The starting design is a 126-residue nanobody that has no well-defined way of sitting on its target, an (S)-ureidoglycine aminohydrolase cupin domain-containing protein from seed plants. Every structure and outcome here is computed, with each effect judged by comparing modelled interfaces, and nothing is measured.

The target sequence is: MNIVIEHNPSSIKLAELGVMSWPKWSCQPGKYALVFEERETCYLVKGKVKVYQKGSSEFVEFGAGDFVIIPKGLSCTWDVSLFIDKHYKFDPPTSL

The starting nanobody is: QVQLVESGGGLVQPGGSLRLSCAASGFTFDEYHDLVLGWFRQAPGQGLEAVAAIAGRKGLKYYADSVKGRFTISRDNSKNTLYLQMNSLRAEDTAVYYCAANFDGFFPLPEDFDYWGQGTLVTVSS

Here is the predicted structure of the unmutated complex.
Amino acid sequence: MNIVIEHNPSSIKLAELGVMSWPKWSCQPGKYALVFEERETCYLVKGKVKVYQKGSSEFVEFGAGDFVIIPKGLSCTWDVSLFIDKHYKFDPPTSL
Amino acid sequence: QVQLVESGGGLVQPGGSLRLSCAASGFTFDEYHDLVLGWFRQAPGQGLEAVAAIAGRKGLKYYADSVKGRFTISRDNSKNTLYLQMNSLRAEDTAVYYCAANFDGFFPLPEDFDYWGQGTLVTVSS
């Protein structure tokens, strides 16, 4: 599972990418089966989640202040422990 | 004024397939980047259950564990229509199916959705 996490990226990077104008997504705590048909880049304003790949007990954890890249084709379970509020975009710039 | 109209329900044998459609009017899918569209269902005597949802134009889809691998949600922005392809149907899939929309990016609890269709009945029976 190739989820890339950058903790607390600079406000300059966020502004240059226009992160705060990206579409928003929010969800309550719970376990959700999600399918990412395209690569997603997202920034979490709030939340905490463990992400399990289908058929694996291994997980990646991330939360508020994390800039996260989720690979195309990932089928996973999001075990959300704190309400998520995030901005997201598909097919975004790979780096500054 | 926003309207959602479901179609495609009916009687089908176990193992069969149906495709539900939800035609939207009063708004276009393209005009709201925080739009979440979803399918819910209610079996007789049961509460509403979230079945599937789609956020954004592509890429992020939710499925209930009970339908994962059998149902596919999709949307066609040019036809302003949401779809649910239902394969390998089982008796427990029997329910009234509703499409719903929210414009705030909230994930699919019934109380997060502002607009609802009238429902279409799906009956899976031999």
């Amino acid at each position: 599972m190739n989820i890339v996490i950058e903790h607390n990226p600079s406000s300059i990077k966020l502004a240059e990418l226009g992160v705060m104008s990206w579409p928003k997504w929010s969800c309550q705590p719970g376990k959700y089966a999600l399918v990412f048909e395209e690569r997603e880049t997202c920034y979490l304003v709030k939340g905490k989640v463990k992400v399990y790949q289908k058929g694996s007990s291994e997980f990646v954890e991330f939360g508020a202040g994390d800039f996260v890249i989720i690979p195309k084709g990932l089928s996973c379970t999001w075990d959300v422990s704190l309400f998520i509020d995030k901005h997201y975009k598909f097919d975004p710039p790979t780096s500054l | 004024q926003v309207q959602l109209v479901e179609s495609g329900g009916g009687l089908v044998q176990p193992g069969g397939s149906l495709r539900l459609s939800c035609a939207a009017s009063g708004f276009t899918f393209d005009e709201y980047h925080d739009l979440v569209l979803g399918w819910f269902r209610q079996a007789p005597g049961q509460g509403l259950e979230a079945v599937a949802a789609i956020a954004g134009r592509k890429g992020l889809k939710y499925y209930a564990d009970s339908v994962k691998g059998r149902f596919t949600i999709s949307r066609d922005n040019s036809k302003n229509t949401l779809y649910l392809q239902m394969n390998s149907l089982r008796a427990e899939d029997t329910a009234v199916y509703y499409c719903a929309a929210n414009f705030d990016g909230f994930f699919p609890l019934p109380e997060d959705f502002d607009y609802w269709g009238q429902g279409t009945l799906v009956t899976v029976s031999s």

Residues are numbered sequentially along each chain, not by an antibody scheme. All mutations are in the binder, and each round builds on the working design, the best one so far.

What happens if CDR3 trades an aromatic ring for a positive charge, with F106R? The mutation is predicted to be advantageous, and it enters the working design. The nanobody now takes up a defined position, although R106 only grazes target S26. Arginine may suit a lightly engaged site better than a greasy phenylalanine, but so faint a contact does not explain the gain.

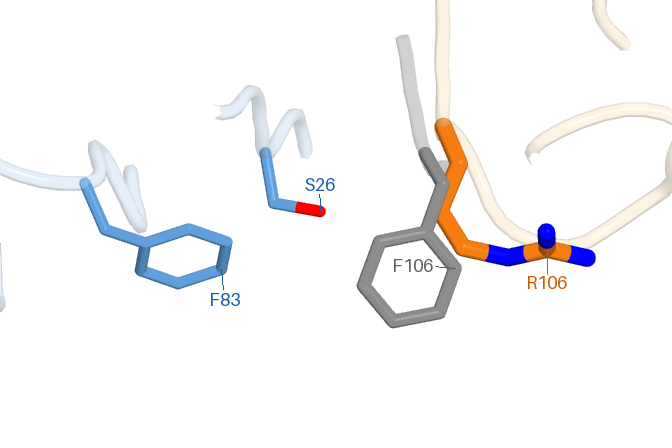
F106R is shown near target S26 and F83, with the old side chain in gray, the new one in orange and the target's residues in blue. Here and below, any dashes link polar atoms that lie close in one sampled model; the description keeps to bonds found in a majority of the models.

How do two serines fare, D34S in CDR1 and L109S in CDR3? The pair is predicted to be damaging. In the working design, D34 hydrogen bonds to the backbone of target K24 and L109 rests against target Q28, while the variant has no reliable placement. Serine may be too short for either job, though the round cannot separate the two.

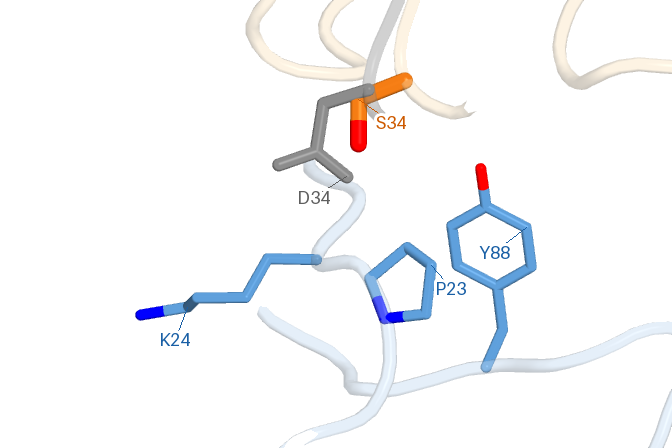
D34S is shown with target P23, K24 and Y88.

What does a ring in CDR2 do, with K58Y? It is predicted to be strongly damaging. K58 only brushes target E38 and F90, yet with tyrosine the nanobody no longer settles in a clear position. A plausible reading is that this part of the loop has little room for a rigid, bulky group.

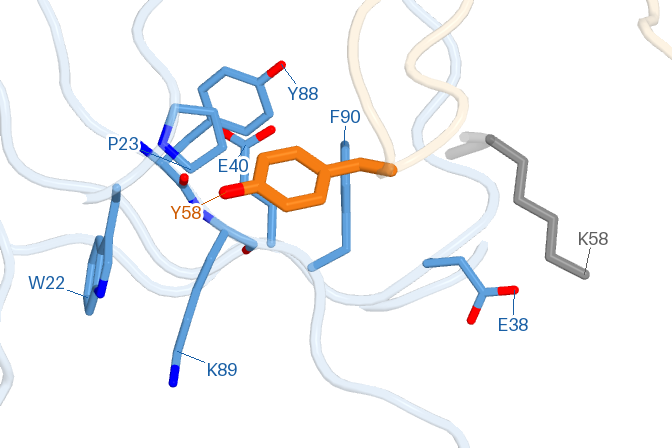
K58Y, overlaid on the earlier design's pose, is shown with target residues including E38, E40, Y88 and F90.

What about two branched hydrophobic residues in that loop, G59I and K61V? Together they are predicted to be severely damaging. G59 and K61 form backbone-to-backbone hydrogen bonds with target E37 and V35 respectively, much as neighbouring strands do. K61 also lies against E37 and makes a salt bridge with it. The variant has no dependable pose. Valine cannot keep that charge pair, and isoleucine may crowd the paired backbones, so either could be responsible.

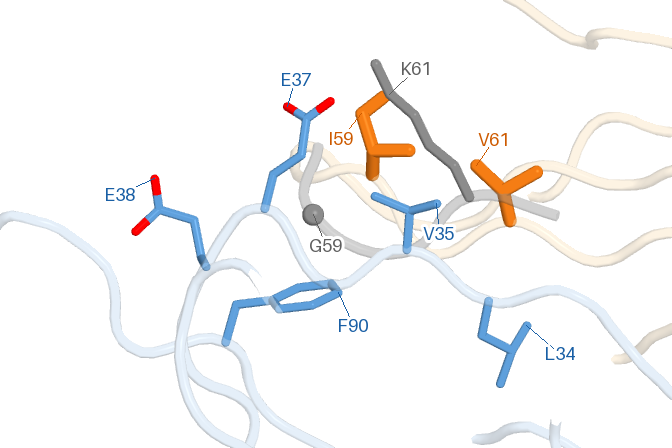
G59I and K61V are shown with target L34, V35, E37, E38 and F90.

What follows from replacing two arginines, with R57Y in CDR2 and R106G in CDR3? This round is predicted to be strongly damaging. R57 has no consistent partner on the target and R106 merely skims target S26, yet the defined pose disappears. Those sparse contacts do not account for so large an effect.

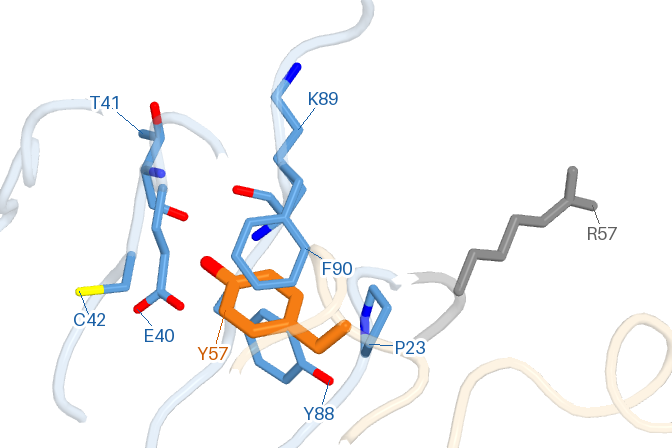
R57Y, overlaid on the earlier design's pose, is shown with target residues including P23, E40, Y88 and F90.

How does the interface respond to G59D on its own? The mutation is predicted to be damaging. The glycine's backbone bonds to that of target E37, and with aspartate the nanobody's placement becomes uncertain. Adding a side chain where the chains run so close may be the difficulty, perhaps compounded by a negative charge near target E37 and E38.

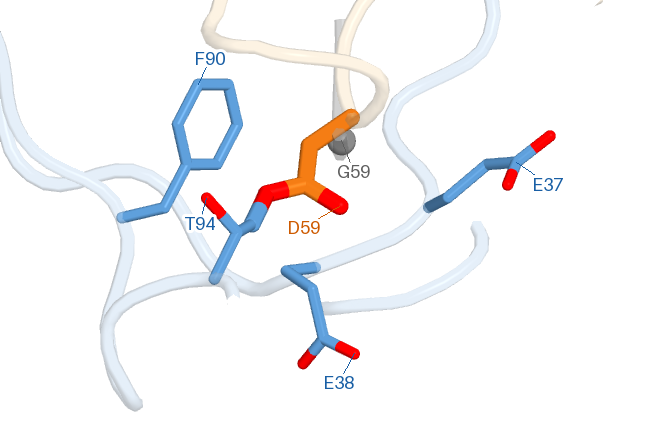
G59D is shown with target E37, E38, F90 and T94.

What comes of pairing H33D in CDR1 with L109G in CDR3? The combination is predicted to be damaging. H33 leans on target P23 and L109 on target Q28, and the variant finds no convincing position. Aspartate offers no ring to lay against a proline, and glycine has no side chain to pack, so lost contact surface at either site is a reasonable explanation.

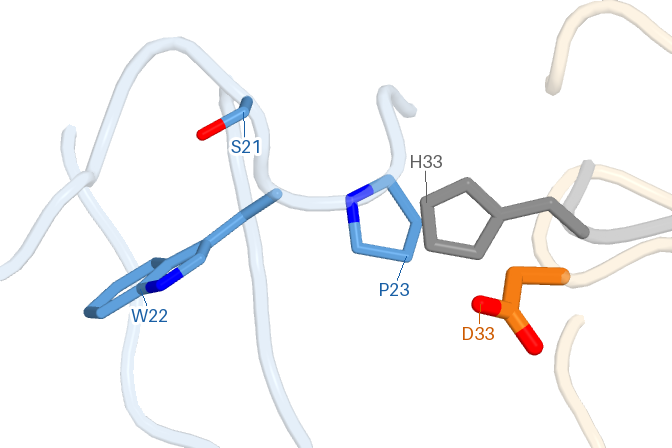
H33D is shown with target S21, W22 and P23.

What if CDR3 takes G105M and F107L? These mutations are predicted to be severely damaging. G105 shares a backbone hydrogen bond with target S26, and F107 packs against target W25. After the change, no clear pose remains. Methionine may hold the backbones apart, and leucine may match tryptophan less well than an aromatic ring does, but their separate effects are unknown.

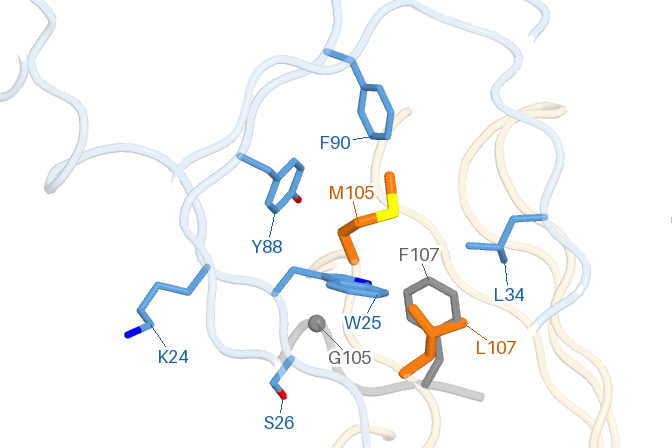
G105M and F107L are shown with target residues including K24, W25, S26 and L34.

How does CDR2 fare with smaller residues, K58G and L60V? The pair is predicted to be advantageous, and both join R106 in the working design. Position 58 exchanges faint contacts with target E38 and F90 for faint ones with E37 and T94. V60 keeps the leucine's packing against target L34 and F36 and adds F90. A trimmer loop may nestle more closely into this hydrophobic patch, though this round alone credits neither mutation.

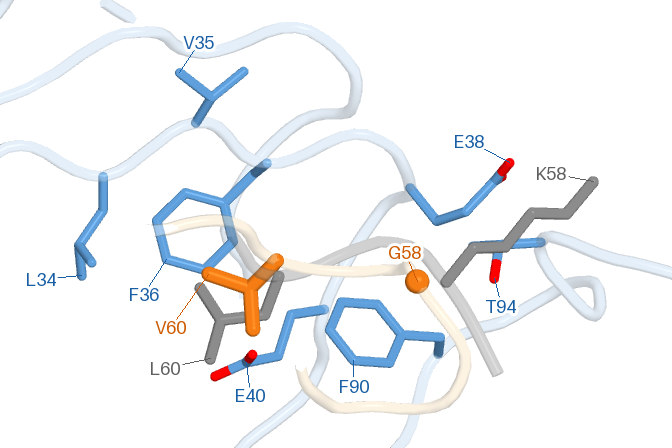
K58G and L60V are shown with target residues including L34, F36, E38, F90 and T94.

What does a smaller residue do in CDR3, with F107V? It is predicted to be damaging. Valine still packs against target W25, as phenylalanine does, and its backbone even gains a hydrogen bond to that of target S26. The contacts alone do not explain the decline, but the broad ring probably covers the tryptophan more fully.

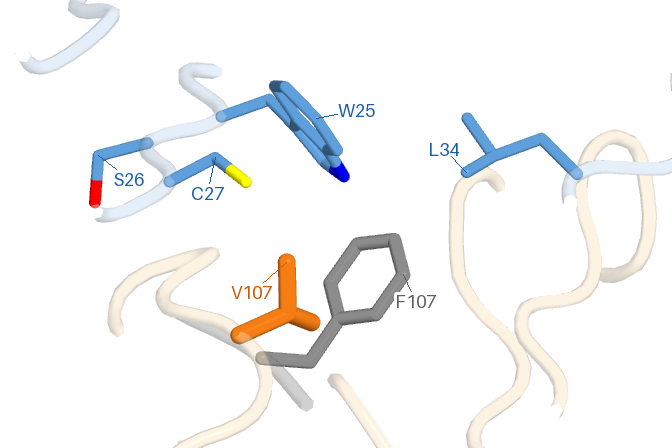
F107V is shown with target W25, S26, C27 and L34.

What difference does a single methyl group make, with G59A? The mutation is predicted to be damaging. Alanine retains the backbone bond to target E37 and adds packing against target E38 and F90, so extra contact need not mean a better design. Since aspartate also fares worse here, the loop may depend on a backbone shape or a close approach that glycine allows most easily.

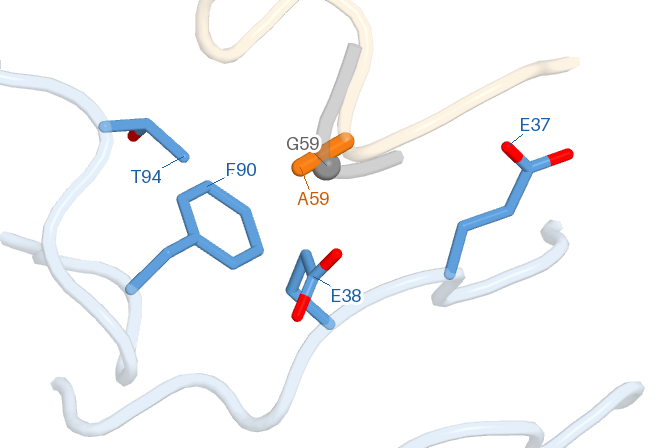
G59A is shown with target E37, E38, F90 and T94.

What happens when CDR3 receives G105Y and P108M? The round is predicted to be strongly damaging. In the current working design, G105 lies lightly along target K24, W25 and S26, while P108 sits against target Y32. The variant cannot be placed with confidence. Tyrosine may be too large for the glycine's space, and losing proline may loosen the loop.

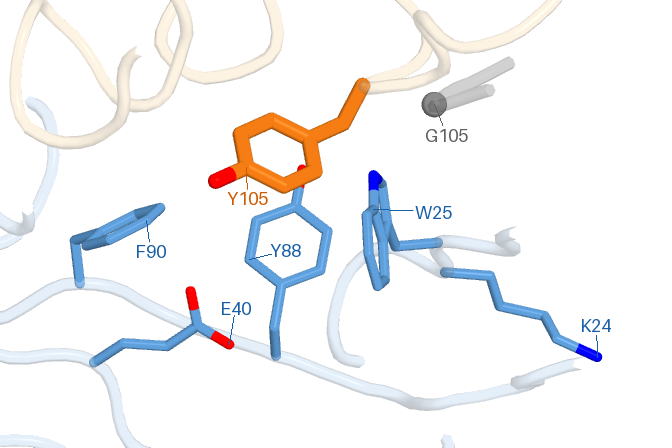
G105Y is shown with target K24, W25, E40, Y88 and F90.

How about larger hydrophobic groups in CDR1 and CDR2, H33W and G59I? They are predicted to be severely damaging. The working design has H33 against target P23 and G59 bonded to the backbone of target E37, whereas the variant lacks a settled arrangement. The earlier results at position 59 make isoleucine a likely contributor, leaving the effect of tryptophan unresolved.

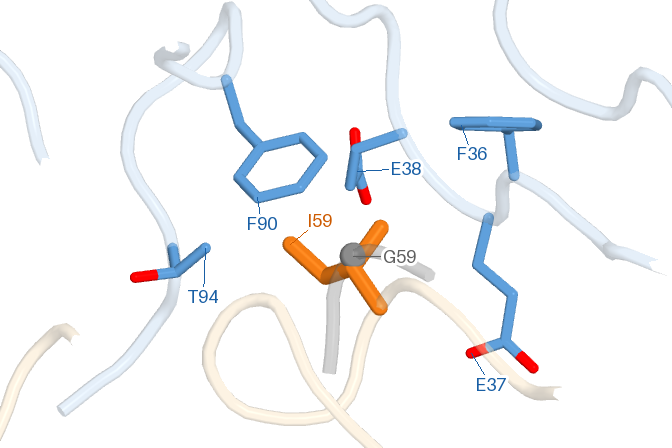
G59I is shown with target F36, E37, E38, F90 and T94.

What does a new positive charge in CDR2 bring, with G56K? It is predicted to be strongly damaging. G56 just reaches target Y88, F90 and T94, and with lysine the pose is no longer well defined. A long, charged side chain probably fits poorly beside those aromatic rings, or the loop may need glycine's flexibility.

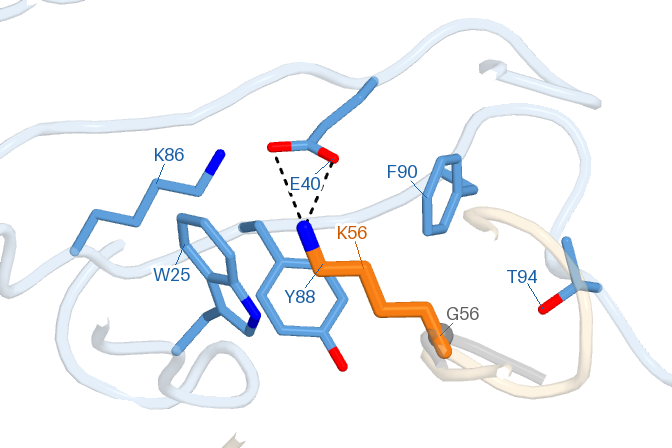
G56K is shown with target residues including E40, Y88, F90 and T94.

And what of removing the charged side chain next door, with R57G? The mutation is predicted to be strongly advantageous, and it is carried into the working design. The backbone of R57 hydrogen bonds to target T94, whereas G57 only brushes T94 and S95. The gains appear in CDR3, where F107 adds a backbone-to-backbone hydrogen bond with target S26 and packing against target L34. This suggests that a smaller, more flexible CDR2 lets another loop seat better.

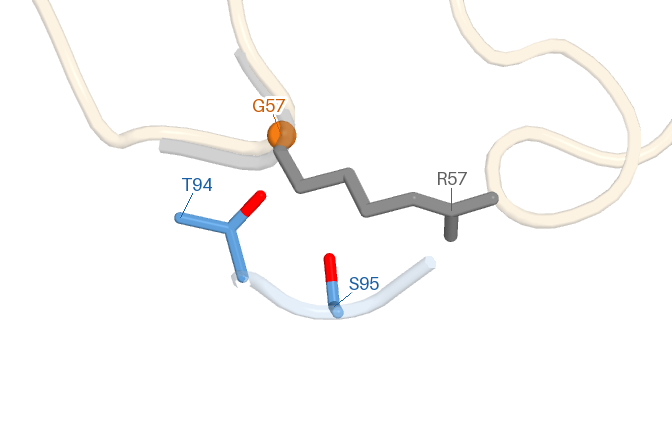
R57G is shown with target T94 and S95.

What happens if lysine now returns, with G58K? The reversal is predicted to be strongly damaging, so glycine stays. G58 has only a glancing contact with target E37, and K58 has similarly slight ones with E37 and T94, which leaves the size of the effect unexplained. Together with the tyrosine result, it suggests that position 58 matters through the loop's shape and bulk.

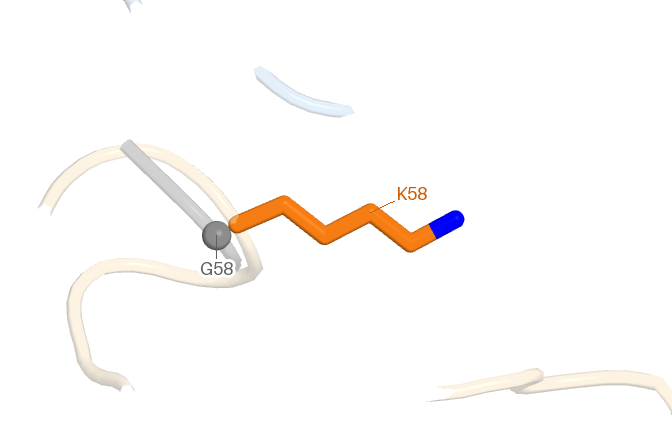
G58K is shown with no target residue near enough to be drawn.

The best design overall carries R57G, K58G, L60V and F106R. It is predicted to be far better than the start, and its interface is modelled with confidence.

Its sequence is: QVQLVESGGGLVQPGGSLRLSCAASGFTFDEYHDLVLGWFRQAPGQGLEAVAAIAGGGGVKYYADSVKGRFTISRDNSKNTLYLQMNSLRAEDTAVYYCAANFDGRFPLPEDFDYWGQGTLVTVSS

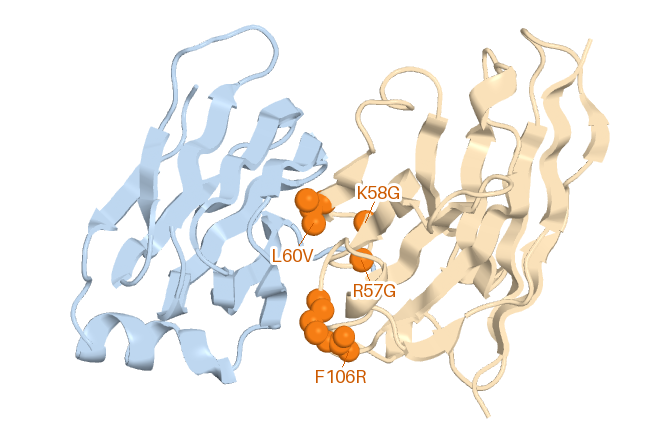
The whole final complex is shown with the target in pale blue, the binder in pale orange and the side chains that differ from the start as orange spheres.

So what does this target want from a binder? The predictions favor backbone pairing along two stretches. Binder G59, K61 and framework Y63 pair with target E37, V35 and A33 respectively, while binder G105 and F107 pair with target S26.

Around those bonds, they favor hydrophobic and aromatic packing. In CDR2, a compact V60 meets target L34, F36 and F90, and Y62 meets target Y32 and L34. In CDR3, the ring of F107 covers target W25 and L34, with P108 on target Y32 and L109 on target Q28. In CDR1, H33 rests on target P23 and L96. Polar links complete the modelled interface: binder K61 to target E37 by a salt bridge, binder D34 to the backbone of target K24, and framework K68 and N77 to target S75 and S95. Many of these positions are changed only in pairs or not at all, so their individual needs are less certain.

The clearest predicted preferences are for glycine throughout binder positions 56 to 59, arginine over phenylalanine at 106, and phenylalanine over valine at 107. The predictions argue against shrinking that ring and against adding side chains to the CDR2 glycines, even where a side chain would make new contacts.